# Binding the helical surface of a bacterial CopG domain protein

The binder covered two helices of the target, the loop between them and the tail beyond, a surface of aromatic and aliphatic side chains edged with charges. The target was a bacterial ribbon-helix-helix CopG domain-containing protein, and the binder an 80-residue helical miniprotein.

Target sequence: MATSVKLDDNLKSRIQHLAEVRQRSAHWIMREAIRDYVEREEKRESFKQDALRAWEAYQENGLHLTLEEADDWLAKLEAGDNTELPECHV

Starting binder: MTLSEIIAELKRIHFSPEERDRLRRLKEIYGPDPRVTNVYIQQMVVDLEKMAKENGRELSKEDFIEAADIFHDQFEEILR

This is the structural model for those sequences.
């Protein structure tokens, strides 16, 4: 089943010019643009859900890492010591 | 402070040049690692709530989502 999208003349011309510069079809350019946009928006939604979960958990019970605990763990990772994340506490 | 001002301050703290470099180094070593992202998210959540309360503000879900979108944009910029 095919999907079609109507483009205004200005955008269509810009796509065609870019396709010529990159030696690609206009269709390829459009498909890549759509794929990139969809992937970015999916990552944005995933991040939002992770952030909401962290927020709700903090609101319910105050569980978190202190700044020192988080910084210490990140420093270990930077040094190549792939340790487990410390336990959260109140 | 207004919500916008609080968010701007947290961006300055959590995405300082030093923190941006750290995020890039960690991505180079481990790739995109959700453990690292989640630690940053947690720290920003704690600070956002703390600063909102200090300024007499109660965060709505819509306020939090706005902040999260802005923080997401920072992560995307740094880690691309």
């Amino acid at each position: 089943m095919a999907t079609s999208v109507k483009l205004d003349d200005n955008l269509k011309s810009r796509i065609q010019h870019l396709a010529e510069v990159r030696q690609r079809s206009a269709h390829w350019i459009m498909r890549e643009a759509i794929r990139d946009y969809v992937e970015r928006e999916e990552k944005r939604e995933s991040f939002k859900q992770d952030a909401l979960r962290a927020w709700e958990a903090y609101q319910e019970n105050g569980l978190h890492l202190t700044l020192e605990e988080a910084d210490d763990w990140l420093a270990k990772l930077e040094a190549g010591d792939n340790t487990e994340l410390p336990e959260c506490h109140v | 402070m207004t919500l916008s001002e609080i968010i701007a301050e947290l961006k300055r703290i959590h995405f300082s040049p030093e923190e941006r470099d750290r995020l890039r180094r960690l991505k180079e070593i481990y790739g995109p690692d959700p453990r690292v992202t989640n630690v940053y998210i947690q720290q920003m959540v704690v600070d956002l709530e703390k600063m909102a309360k200090e300024n007499g503000r109660e965060l709505s879900k819509e306020d939090f989502i706005e902040a999260a979108d802005i923080f997401h944009d920072q992560f995307e910029e740094i880690l691309r």

All structures and outcomes here came from computer prediction, and none was measured. Each mutant carried several swaps in the binder and was compared with the parent, the best design up to that point.

## Contacts along the target's helices

With V46Y and D73N made, the binder was predicted to bind about equally well. Tyrosine lay against target Y58 and H64, as valine had, so the ring found no new partner. N73 traded a salt bridge with target R44 for a hydrogen bond. The parent was kept.

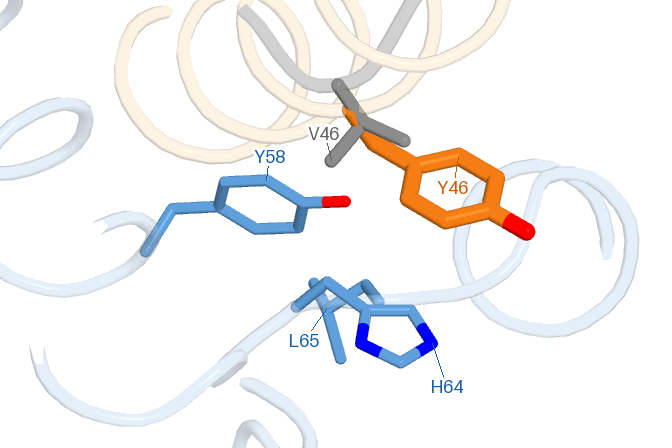
V46Y beside target Y58, H64 and L65, with the old side chain gray, the new one orange and target residues blue. Dashes in these pictures mark polar contacts in a single prediction; the description keeps to bonds found in a majority of the models.

Between the parent and the L26V, D73E mutant, the prediction favored neither. The shorter V26 still touched target E78 but no longer reached L77, and E73 only grazed target R44. The contacts did not explain why these losses were tolerated.

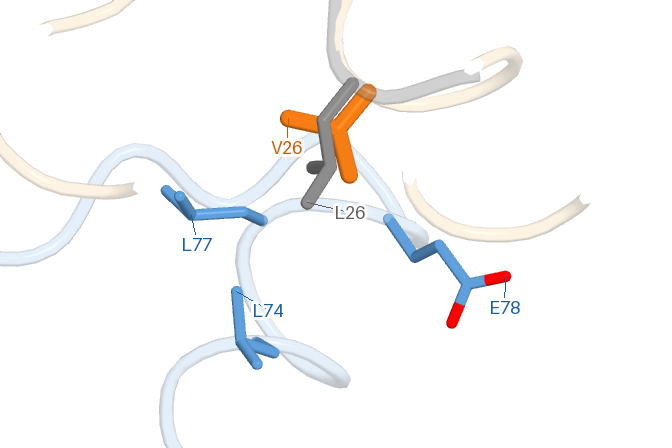
L26V with target L74, L77 and E78.

With K61M, F71Y, E76L and R80N installed, the modelled binder proved equivalent. M61 kept target W55 but let go of L52, and Y71 made only glancing contact with target F47. Neither L76 nor N80 touched the target steadily, and the parent stayed.

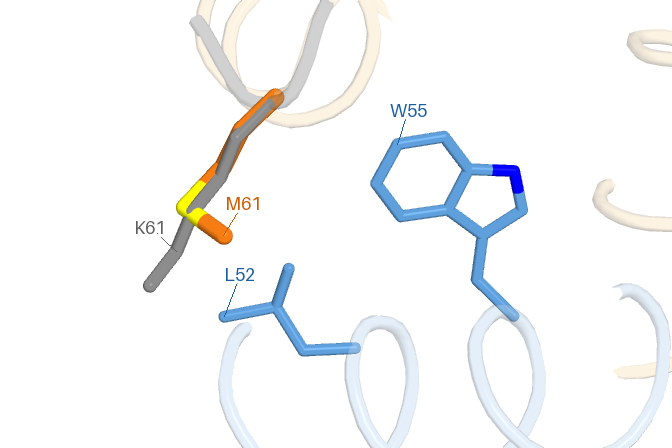
K61M with target L52 and W55.

V39I with A68P appeared detrimental to predicted binding. I39 exchanged target A70 for L65 while keeping W73 and L85, and P68 settled against target F47 and A51. Proline lacks the backbone NH that a helix needs, so strain in binder helix 4 may have outweighed that packing.

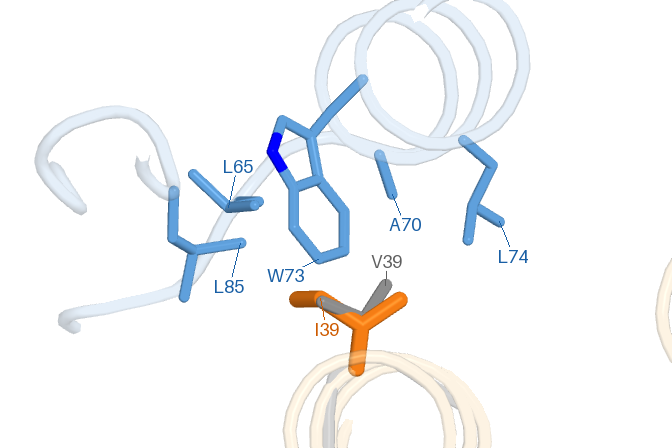
V39I with target L65, A70, W73, L74 and L85.

## The target's L77 patch and W55 region

L26Q and K61I, placed in the parent, shifted predicted binding unfavorably. Q26 kept leucine's contacts and added a hydrogen bond to the backbone of target L74, while I61 lost target L52. Burying an amide among leucines may have been costly, although either swap could have been responsible.

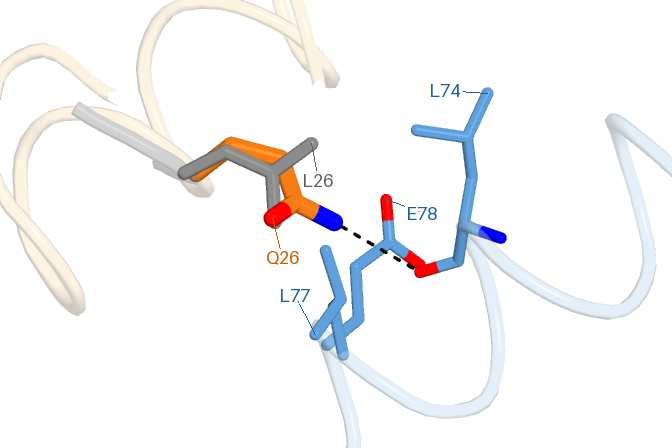
L26Q with target L74, L77 and E78.

L26F with I65R amounted to a predicted setback. F26 reached target L74 in addition to L77 and E78, but binder I29 and V36 lost their packing nearby, perhaps crowded by the ring. R65 moved from target K48 to L52, bringing a positive charge to a hydrophobic neighbor.

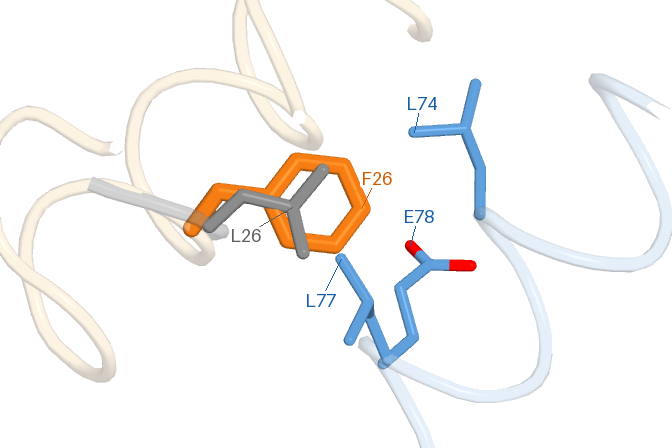
L26F with target L74, L77 and E78.

When V39M and K61Y were made, the binder was expected to bind about as well as before. The flexible M39 gained target L65 and L74 and gave up L85, while Y61 kept target L52 and left W55. Gains and losses seemed to balance, and the parent remained.

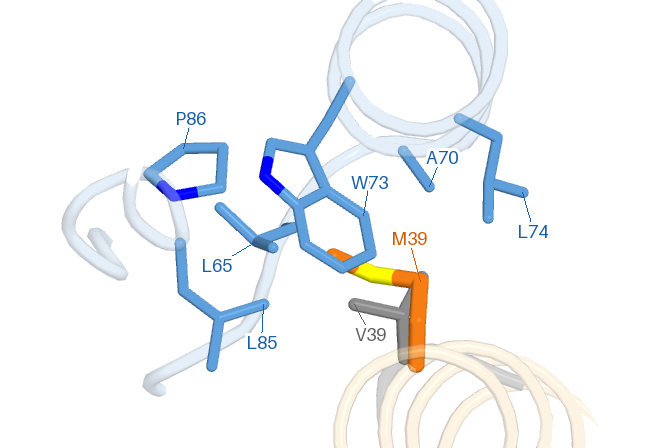
V39M with target L65, A70, W73, L74, L85 and P86.

Of the parent and the L26F, F64Y mutant, the parent was the better predicted binder. F26 again added target L74 as binder I29 lost target E78. Y64 hydrogen-bonded to target W55 but lost A51 and L52, and binder E49 lost its own hold on that tryptophan. The new bond thus came at the expense of existing contacts.

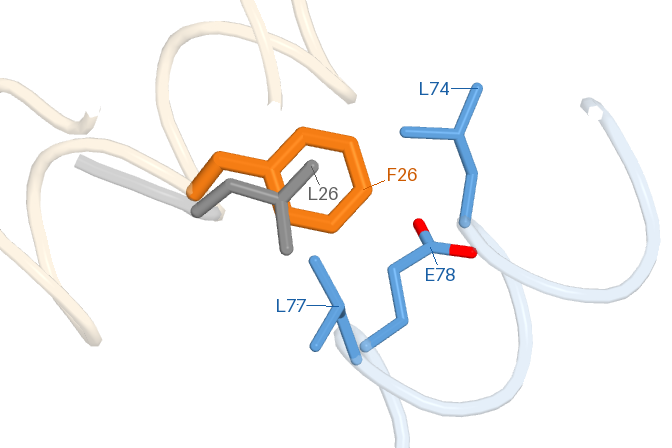
L26F in this mutant, with target L74, L77 and E78.

## Binder helix 4 and the face around target F47

With F64W and A68E installed, the design was computed to be an equivalent binder. W64 hydrogen-bonded to the backbone of target A51 but lost L52, and E68 formed a salt bridge with target R44. Lost contacts at binder V36, T37 and E49 may have offset these additions. Neither swap was kept.

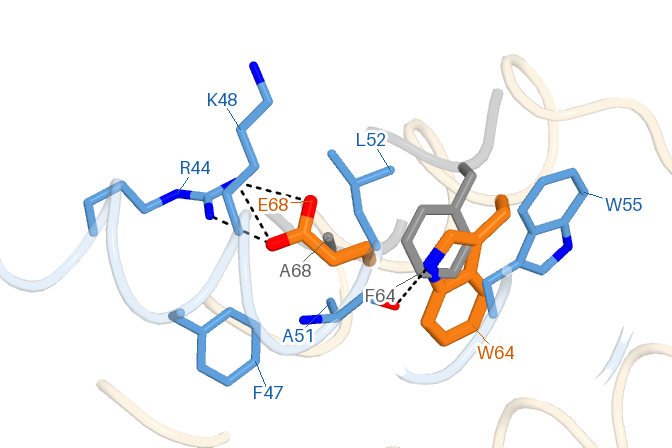
F64W and A68E with target R44, F47, K48, A51, L52 and W55.

E49M with H72I appeared harmful to modelled binding. M49 added packing on target Q59 but could not keep glutamate's hydrogen bond to W55. I72 shifted from target K43 toward K48, and binder F71 came away from target F47. Losing either the polar partner at 49 or the flat ring at 72 could have mattered.

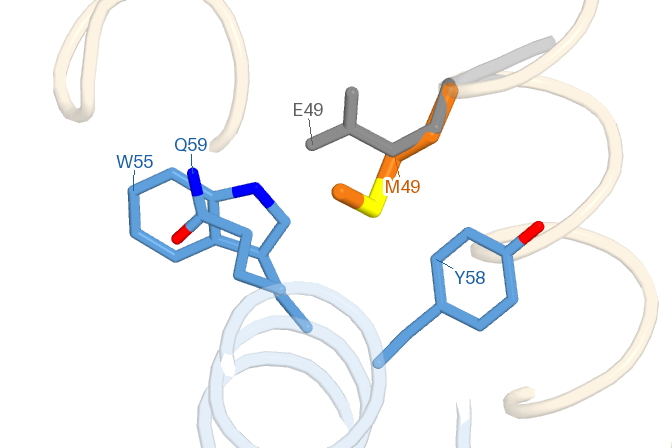
E49M with target W55, Y58 and Q59.

Introducing R22N, D73Y, E76D and R80E shifted predicted binding sharply for the worse. R22 had formed salt bridges with target D71 and E78 and rested on L74, whereas the short, neutral N22 scarcely reached E78. Nearby binder L26, I29 and Y30 also lost packing. Y73 replaced the salt bridge to target R44 with a hydrogen bond and packing, D76 had no steady partner, and E80 paired with target K43. Losing the arginine was a plausible main cause, though it was never tested alone.

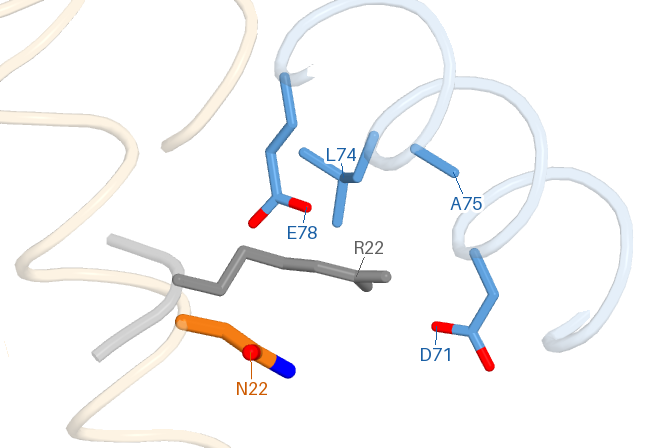
R22N with target D71, L74, A75 and E78.

For F71M with H72Y, the predicted verdict was an improvement. M71 stayed on target F47. Y72 kept histidine's packing on target K43, R44 and F47, and its longer reach added a hydrogen bond to the backbone of R40. Binder D69 also paired with target K48. Extending the interface while preserving its packing probably helped, and this mutant became the parent.

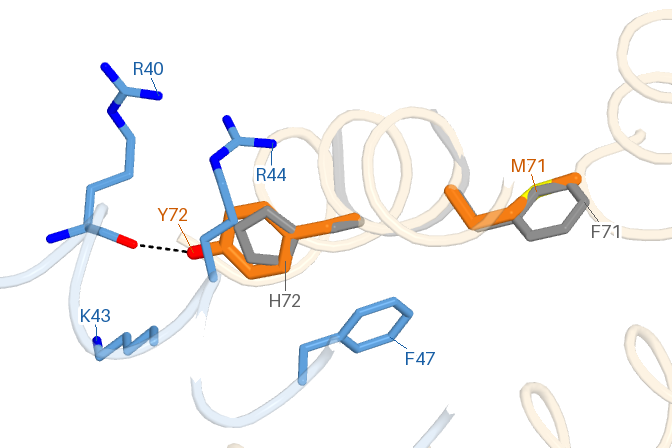
H72Y and F71M with target R40, K43, R44 and F47.

## The target's H64 loop and its flanking helices

With Q42M and F64V made, the binder was predicted to bind better. M42 gave up a hydrogen bond to the backbone of target L65 and packed against L65 and C88, a nonpolar setting suited to methionine. The smaller V64 held target L52 and W55, while binder V45 picked up target A51 and binder K61 paired with target E56. Less bulk may have let the helices reseat. Both swaps were carried forward.

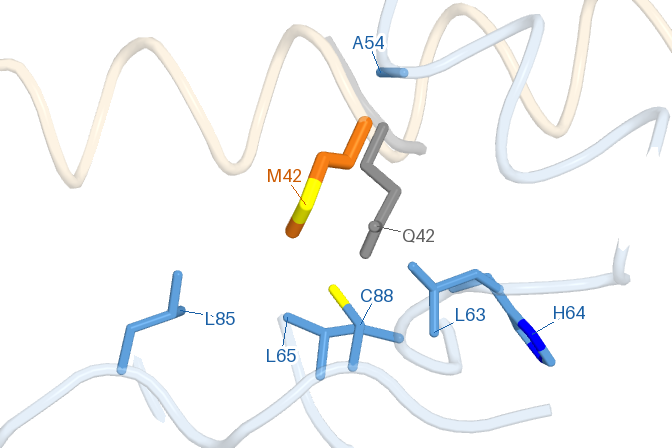
Q42M with target A54, L63, H64, L65, L85 and C88.

Between this parent and the Q43N, K61I, V64F, Y72H mutant, the stronger predicted binder was the parent. N43 kept the hydrogen bond to target L65's backbone, but I61 lost the salt bridge to target E56, F64 traded target L52 for A51, and H72 lost the bond to target R40's backbone. Reversing two previously adopted swaps may have contributed to the decline.

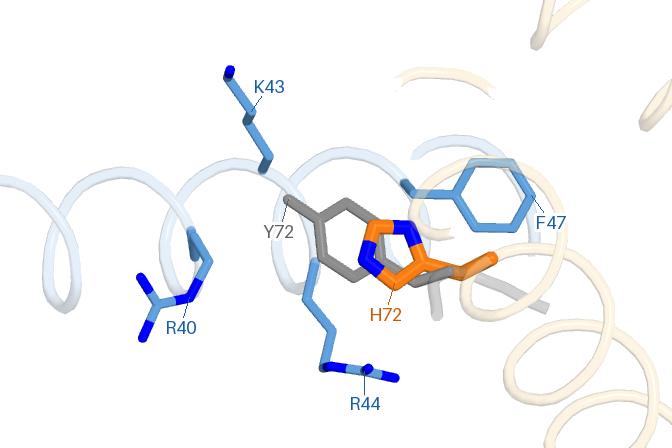
Y72H with target R40, K43, R44 and F47.

With L26T, R35L, T37Q and E76Q installed, the modelled binder proved inferior. T26 lost target L77 and only brushed E78. L35 still lay on target W73, but could not replace arginine's hydrogen bonds to N82 and the T83 backbone. Q37 stayed on target F47, while Q76 loosened from target R40. The cost was possibly spread over several sites.

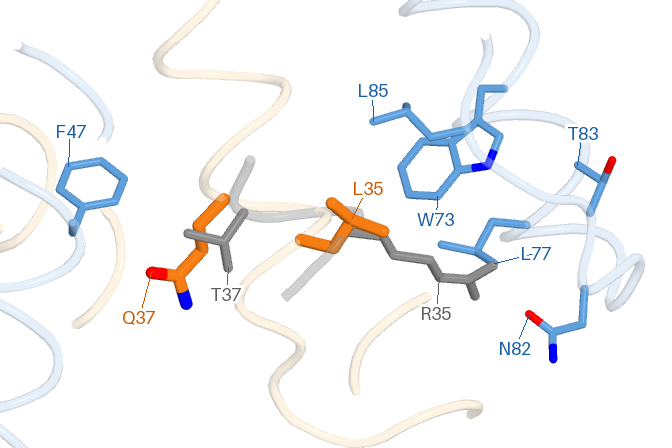
R35L and T37Q with target F47, W73, L77, N82, T83 and L85.

E19R, V39L, Q43N and I65L together appeared beneficial to predicted binding. R19 replaced an acid that had no steady contact, packing on target L67 and forming a salt bridge with D71. L39 kept valine's partners, N43 retained its backbone bond while shifting from target A70 to L67, and L65 of the binder packed against target K48 and L52, which isoleucine had only grazed. Charge matching and closer packing were likely contributors, and all four swaps entered the parent.

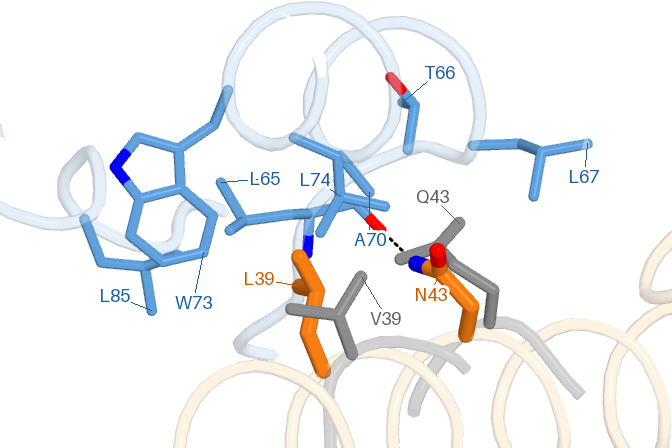
V39L and Q43N with target L65, T66, L67, A70, W73, L74 and L85.

R25N and K50R, placed in that parent, left predicted binding about where it was. N25 exchanged a salt bridge with target E78 for a hydrogen bond, while R50 gained hydrogen bonds to target Y58 and H64. The effects may have cancelled, and neither swap was adopted.

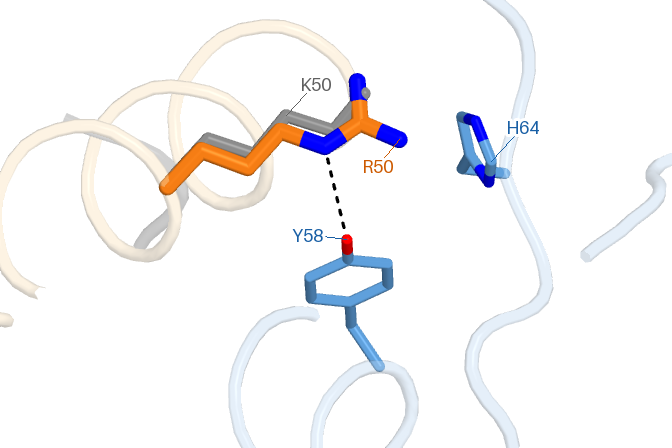
K50R with target Y58 and H64.

## The interface as a whole

The best design carried E19R, V39L, Q42M, Q43N, F64V, I65L, F71M and H72Y. It was predicted to bind far better than the starting design, with a confidently modelled interface.

Best binder: MTLSEIIAELKRIHFSPERRDRLRRLKEIYGPDPRVTNLYIMNMVVDLEKMAKENGRELSKEDVLEAADIMYDQFEEILR

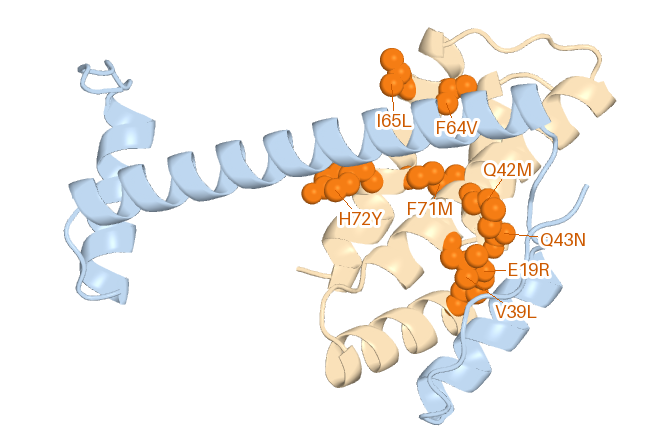
The final complex, with the target pale blue, the binder pale orange and side chains that differ from the start as orange spheres.

Because swaps always came in groups, preferences at single positions remained inferences. The predictions favored moderately sized hydrophobic side chains in the core: binder L26 on target L74 and L77, L39 against target W73 and L85, M42 by target L65 and C88, and V64 and L65 around target L52. Target F47 was best covered by binder I41, M71, Y72 and F75, with the tyrosine also bonding to the target's backbone.

Around that core, the predictions favored complementary polar groups. Binder arginines at 19 and 22 faced target D71 and E78, and aspartates at 69 and 73 faced target R44 and K48. Binder R35, N43 and E49 supplied hydrogen bonds to target N82, the L65 backbone and W55, respectively.

The predictions disfavored mutants with phenylalanine or a polar residue at binder position 26, proline within helix 4, no ring at 72, or no arginine at 22 or 35. An added contact was often of no predicted benefit when neighboring contacts were lost along with it.